Our target was a rhodanese domain-containing protein from Bacteroidota, with this sequence: MISGISEAKLKDWEQAQKPFQLIDVREADERVAHNIGGDWIPLGEIIRRREEISREIPVVFYCRKGIRSQIAIQRLLGTGQFNSDLLFNLTGGIGEG

We started from a 63-residue minibinder: MDELEITLEEMDKFVLEFEDQIDEFEERNKSGDENLLRLIEQIQKYFLEMIMRYDRRLEEEAA

A model of the two together, with the target as the first chain:
């Protein structure tokens, strides 16, 4: 089961200065149109670029509807190199902007 | 025909196209028909479940 996090909780983490990594798994045109920051690693590149993803702090993945981010997490967990307790899906995504 | 001709890249494109269609459908439902909104929500949940199952299978074969 993939852990979810709300935007409200993510803002709480930011205000508390809690260390975490934010990852946008959307496509380039979506990223350019609007985003909420973080590192940009499109879904199709997530495994090839997994070394850019922390294994020591919480990592929050987001996309438009919360679907692609869950796929990204599942793919990373399939490598056996990540702790499921540290990978979070931003529930519902960020929409179209 | 190979049993898994769909690549991870094609799956990713399919997911993106699905998201585009859902967004368009929700946009056109300006009246807020609650029965239609519930159907769209259920379709998304089922789609996610099936895509996640299929993605695991594709990833295992790509490894």
């Amino acid at each position: 089961m993939i852990s979810g996090i709300s935007e409200a909780k993510l803002k709480d983490w930011e205000q508390a200065q809690k260390p975490f990594q934010l990852i946008d798994v959307r496509e380039a045109d979506e990223r350019v149109a609007h985003n909420i920051g973080g590192d940009w690693i499109p879904l199709g590149e997530i495994i090839r670029r997994r070394e850019e993803i922390s294994r020591e702090i919480p990592v929050v993945f987001y996309c438009r509807k919360g679907i692609r981010s869950q796929i990204a997490i599942q793919r990373l967990l399939g490598t056996g190199q990540f702790n499921s307790d540290l990978l979070f899906n931003l529930t519902g995504g960020i929409g179209e902007g | 025909m190979d049993e898994l001709e769909i690549t991870l890249e094609e799956m990713d494109k399919f997911v993106l196209e699905f998201e585009d269609q859902i967004d368009e459908f929700e946009e056109r439902n300006k009246s807020g028909d609650e029965n239609l909104l519930r159907l769209i929500e259920q379709i998304q949940k089922y789609f996610l479940e099936m895509i996640m199952r299929y993605d695991r299978r594709l990833e295992e074969e790509a490894a």

The site was rich in positive charge, with the target's Arg64 and Lys65 in a loop and Arg68 and Arg75 on the helix that followed. The target's Leu43, Ile67 and Ile71 offered hydrophobic surface, with Gln70 and Gln74 alongside. The binder laid two helices across this site. All structures and effects on binding here were computational calls, and none was measured. Each design made one swap in the reference, meaning the best design up to that point.

## E19W

We began with E19W, on the binder's first helix. Glu19 formed salt bridges with the target's Arg64 and Arg68, leaned against Lys65 and lay near the like-charged Glu30. The swap was predicted to be very harmful. No reliable complex emerged, perhaps because a neutral ring could not replace a carboxylate among those positive charges.

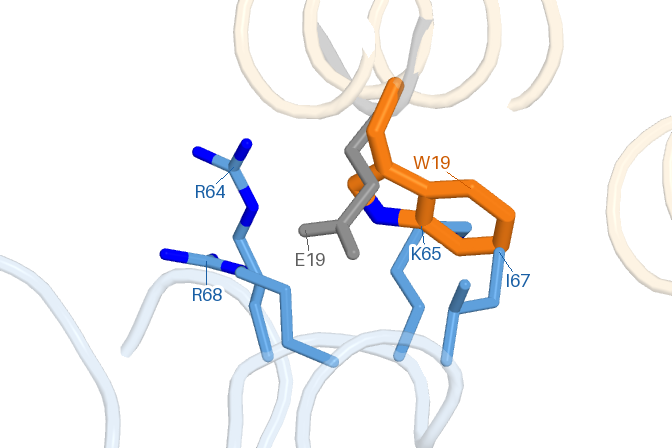
E19W laid onto the reference pose, with the old side chain gray, the new one orange and the target's residues, including Arg64 and Arg68, blue. The close-ups each come from a single predicted structure, whose polar contacts are dashed; only those that persist from model to model count as bonds in the text.

## E19R

E19R reversed the charge of the same arginine-bridging glutamate. This was predicted to do serious harm. The binder's placement became uncertain, plausibly because Arg19 brought positive charge into an already positive patch.

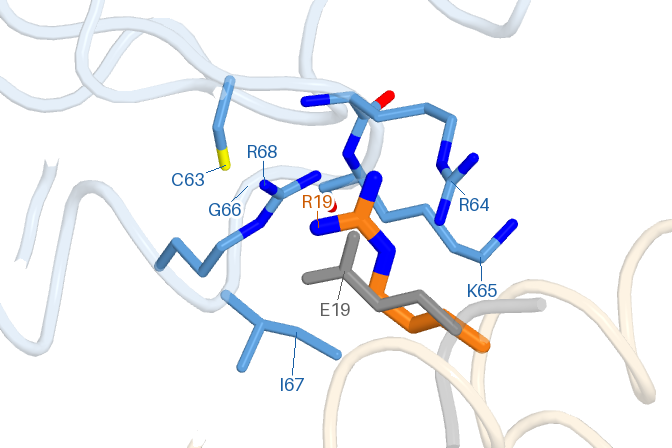
E19R laid onto the reference pose near the target's Arg64, Lys65 and Arg68.

## E26D

Farther along that helix, E26D shortened a glutamate that paired with the target's Lys65. The prediction was strongly harmful. Although the charge was retained, there was no trustworthy pose to inspect. Aspartate's weaker preference for helices may have mattered.

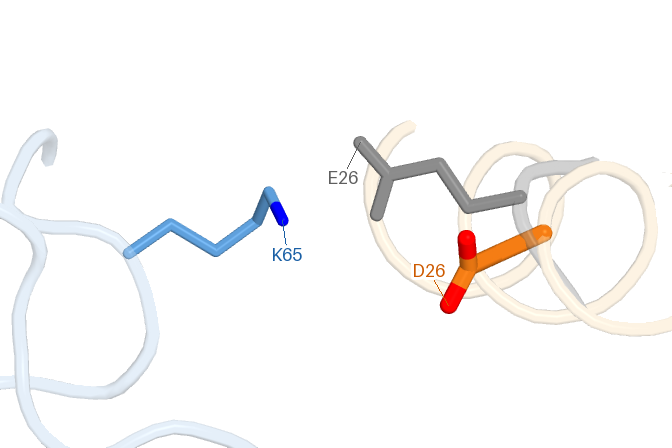
E26D laid onto the reference pose beside the target's Lys65.

## D20K

D20K replaced the binder's Asp20, a salt-bridge partner of the target's Arg64. It was predicted to be harmless, with no gain, so the reference stayed. Lys20 made no lasting contact. The binder's Glu19 traded its Arg64 salt bridge for packing and hydrogen-bonded to the backbone of the target's Ile67, which may have compensated.

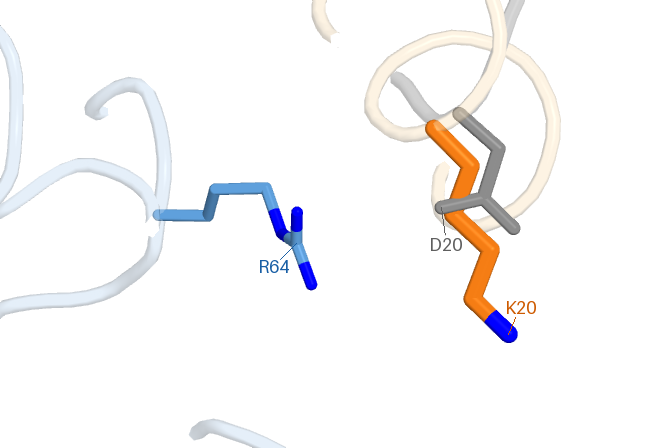
D20K beside the target's Arg64.

## Y54I

On the binder's second helix, Y54I replaced a tyrosine with no steady hold on the target. The swap was predicted to be helpful, and this design became the reference. Ile54 also stayed clear of the target, but the neighboring Asp55 gained a hydrogen bond to the target's Gln74. Perhaps the helix sat a little differently.

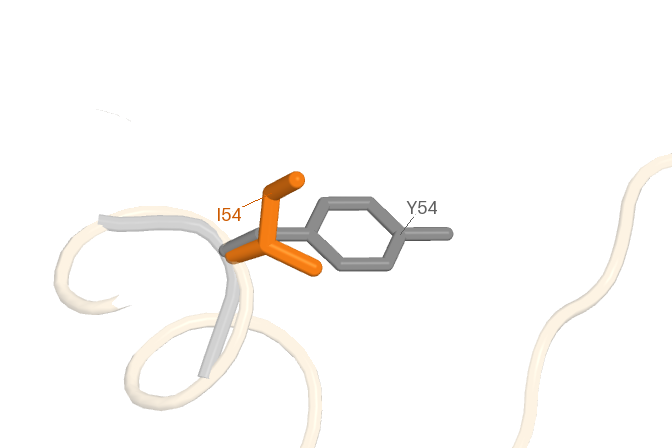
Y54I, with no target residue close enough to draw.

## T7A

T7A changed a first-helix threonine that likewise had no regular target contact. Predicted to be helpful, it joined Y54I in the reference. Ala7 remained off the interface, while the binder's Gln44 gained a hydrogen bond to the target's Lys65. Alanine favors helices, so it may have steadied the fold.

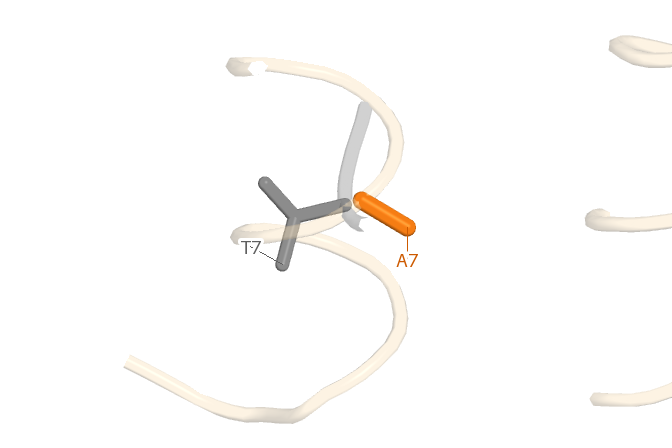
T7A, with no target residue near enough to show.

## L16G

L16G removed a binder side chain that only grazed the target's Glu27, Glu30, Arg64 and Arg68. The predicted harm was large. Gly16 just brushed Arg64, and the binder lost the Glu19 salt bridge to Arg64 and the Gln44 hydrogen bond. Glycine probably loosened the helix in the middle of the binding face.

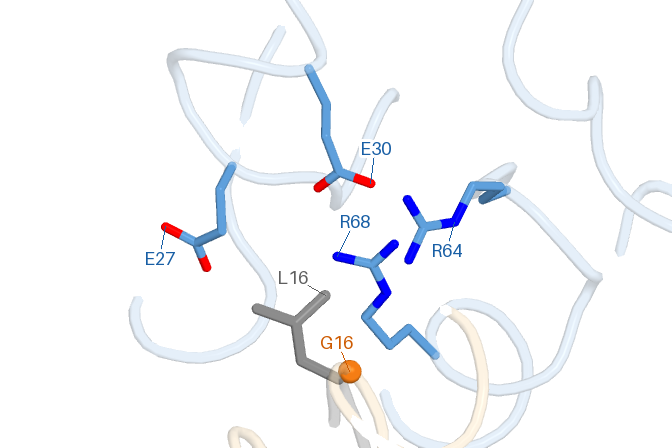
L16G with the target's Glu27, Glu30, Arg64 and Arg68.

## D12S

One turn earlier, D12S replaced an aspartate that rested against the target's Leu43 and paired with Arg75. This was predicted to be very harmful. No dependable binding arrangement remained, suggesting that a small neutral serine could not anchor this end of the helix.

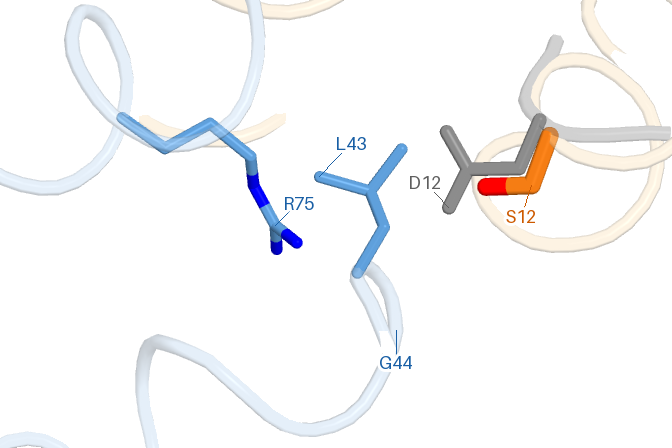
D12S near the target's Leu43, Gly44 and Arg75.

## M11F

M11F put a ring in place of the binder's Met11, which lightly touched the target's Arg75. It came out as strongly harmful in the prediction. Phe11 only skimmed Ile71 and Arg75, and the binder's Gln44 lost its hydrogen bond. Those changes explained little, though a rigid ring may have fitted poorly where flexible methionine had sat.

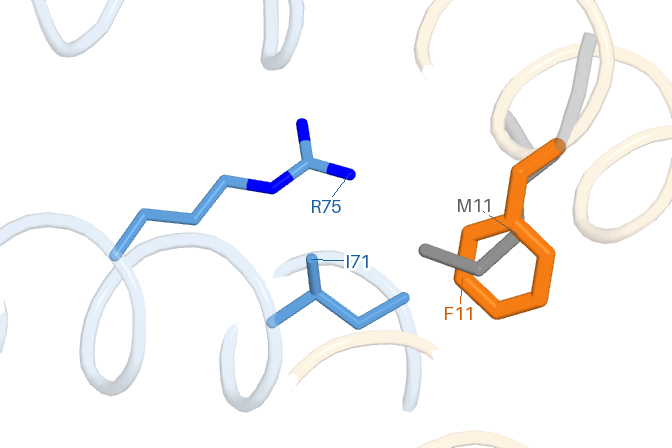
M11F near the target's Ile71 and Arg75.

## Q44L

Q44L replaced the second-helix glutamine that hydrogen-bonded to the target's Lys65. Considerable harm was predicted. Leu44 found no steady partner. The binder's Phe47 and Leu48 lost contact with the target's Ile67 and Gln70 respectively, while Leu16 settled against Glu27 and Arg68. The cost may have come from this wider shift.

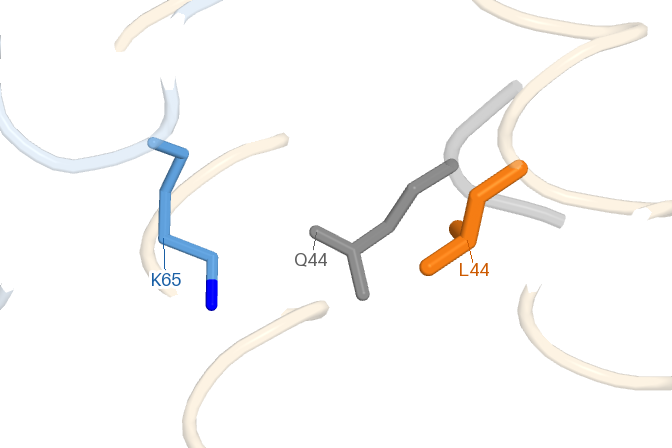
Q44L beside the target's Lys65.

## A62L

Near the binder's C-terminus, A62L enlarged an alanine with no lasting target contact. It was predicted to be helpful and was carried forward with Y54I+T7A. Leu62 did not engage the target either, and the contacts did not explain the gain. The binder's Glu59 left the target's Arg75, and the Gln44 hydrogen bond disappeared, so that bond seemed dispensable.

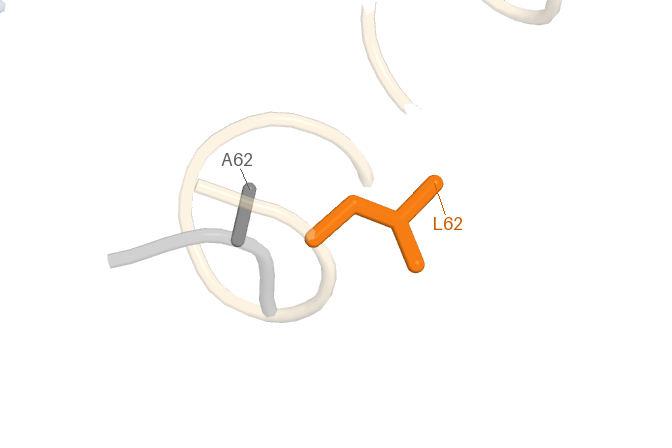
A62L, with no target residue within drawing range.

## M52F

M52F changed a second-helix methionine that nestled against the target's Gln70, Ile71 and Gln74, with a backbone hydrogen bond to Gln74. The swap was predicted to be highly harmful. Phe52 kept only the packing against Gln74, and the binder's Asp55 lost its hydrogen bond there. A new salt bridge from the binder's Glu5 to the target's Arg48 did not make up for it. The ring apparently could not follow this surface.

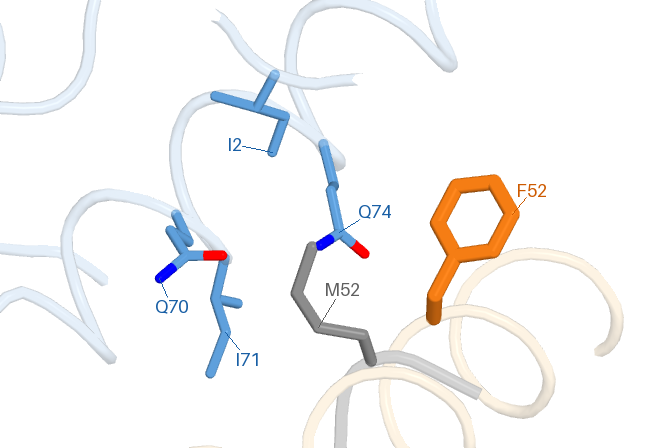
M52F with the target's Ile2, Gln70, Ile71 and Gln74.

## M52G

M52G stripped away the side chain that spanned the target's Gln70, Ile71 and Gln74. This too was predicted to be very harmful. Gly52 scarcely reached Gln74, and the Asp55 hydrogen bond again vanished. With both a ring and a gap disfavored, methionine's flexible length seemed to be what fitted.

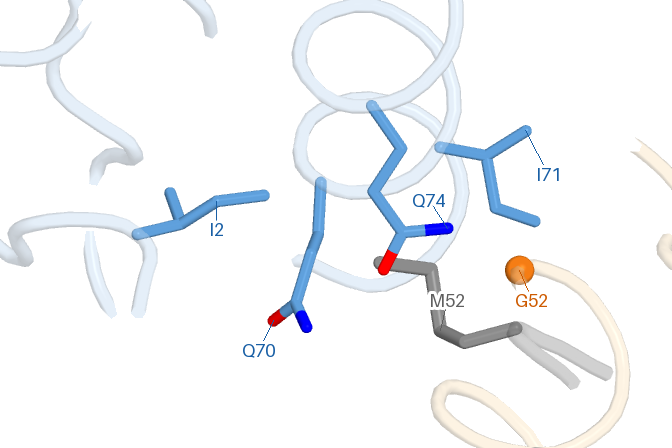
M52G with the target's Ile2, Gln70, Ile71 and Gln74.

## E19L

E19L put a hydrophobic residue where the binder's glutamate bridged the target's Arg64 and Arg68. The predicted effect was severely harmful. Leu19 lay against Arg68, but the salt bridges were gone, and the binder's Phe18 and Ile22 came away from the target's Ile67 and Lys65. Packing apparently could not stand in for charge.

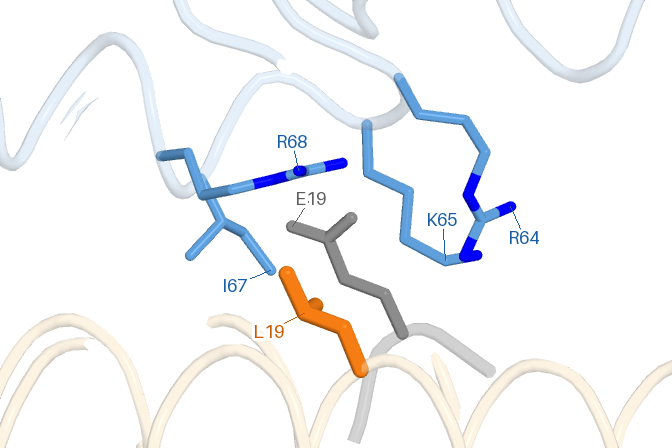
E19L among the target's Arg64, Lys65, Ile67 and Arg68.

## K45Q

K45Q neutralized a second-helix lysine with no steady target partner. The change was predicted to be harmless but no better, and it was not kept. Gln45 also stayed off the target, which probably explained the indifference.

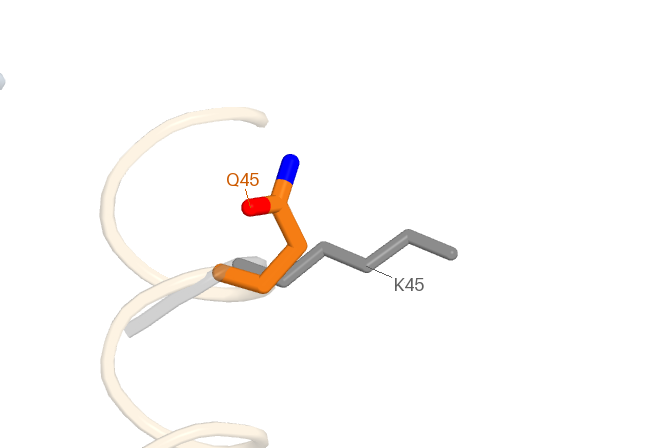
K45Q, with no target residue close enough to appear.

## E19M

E19M offered a flexible, neutral chain in place of the glutamate paired with the target's Arg64 and Arg68. It was predicted to be very harmful. The complex could not be modelled with confidence, suggesting that similar reach was not enough without the charge.

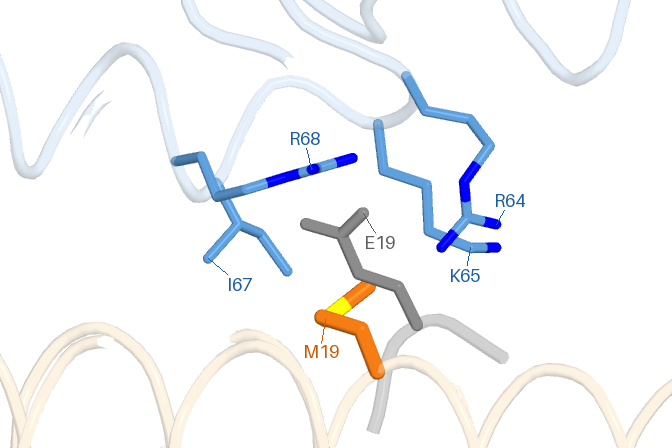
E19M laid onto the reference pose near the target's Arg64 and Arg68.

## E19G

E19G removed that arginine-binding side chain altogether. Again, the prediction was of great harm, and no credible pose was found. Glycine may have weakened the helix, but the loss shared by every swap here was the carboxylate.

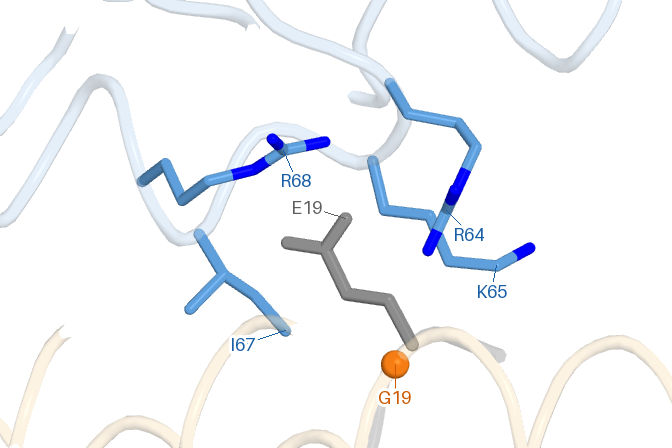
E19G laid onto the reference pose beside the target's Arg64 and Arg68.

## E26K

E26K reversed the charge of the binder's Glu26, the partner of the target's Lys65. It was predicted to be harmless, without improving on the reference. Lys26 sat near Lys65 despite their like charges, so the salt bridge seemed optional. The harm from E26D, in an earlier reference, may instead have reflected aspartate's short chain or poor fit in a helix.

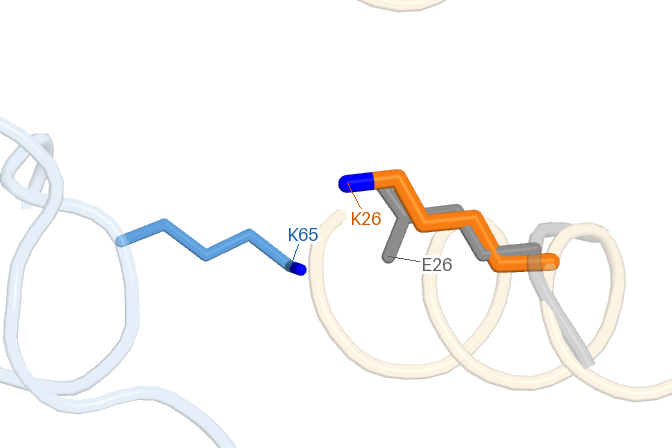
E26K beside the target's Lys65.

## What the predictions favored

The best design carried T7A+Y54I+A62L and was predicted to be far better than the start, with a confidently modelled interface: MDELEIALEEMDKFVLEFEDQIDEFEERNKSGDENLLRLIEQIQKYFLEMIMRIDRRLEEELA

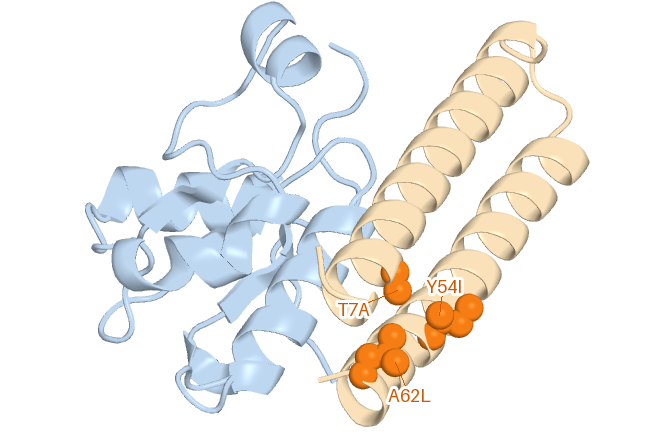
The final complex, with the target pale blue, the binder pale orange and the side chains changed from the start as orange spheres.

All the gains came at positions without steady target contact, possibly by tuning the binder's own structure. At the interface, the predictions favored glutamate at binder position 19, facing the target's Arg64 and Arg68, and aspartate at 12, facing Arg75. They also favored flexible methionine at 52, across the target's Gln70, Ile71 and Gln74.

In the final model, the binder's Val15, Phe18, Phe47, Leu48 and Ile51 covered the target's Ile67 and Ile71. The binder's Asp23 paired with Arg64 and Lys65, and Asp55 with Arg75, though none of these positions was varied. Binder positions 20 and 26 each tolerated lysine, so not every salt bridge counted equally.

The predictions argued against glycine at binder positions 16 and 52, phenylalanine at 11 and 52, aspartate at 26 and leucine at 44. Most consistently, they argued against giving up the negative charge at position 19.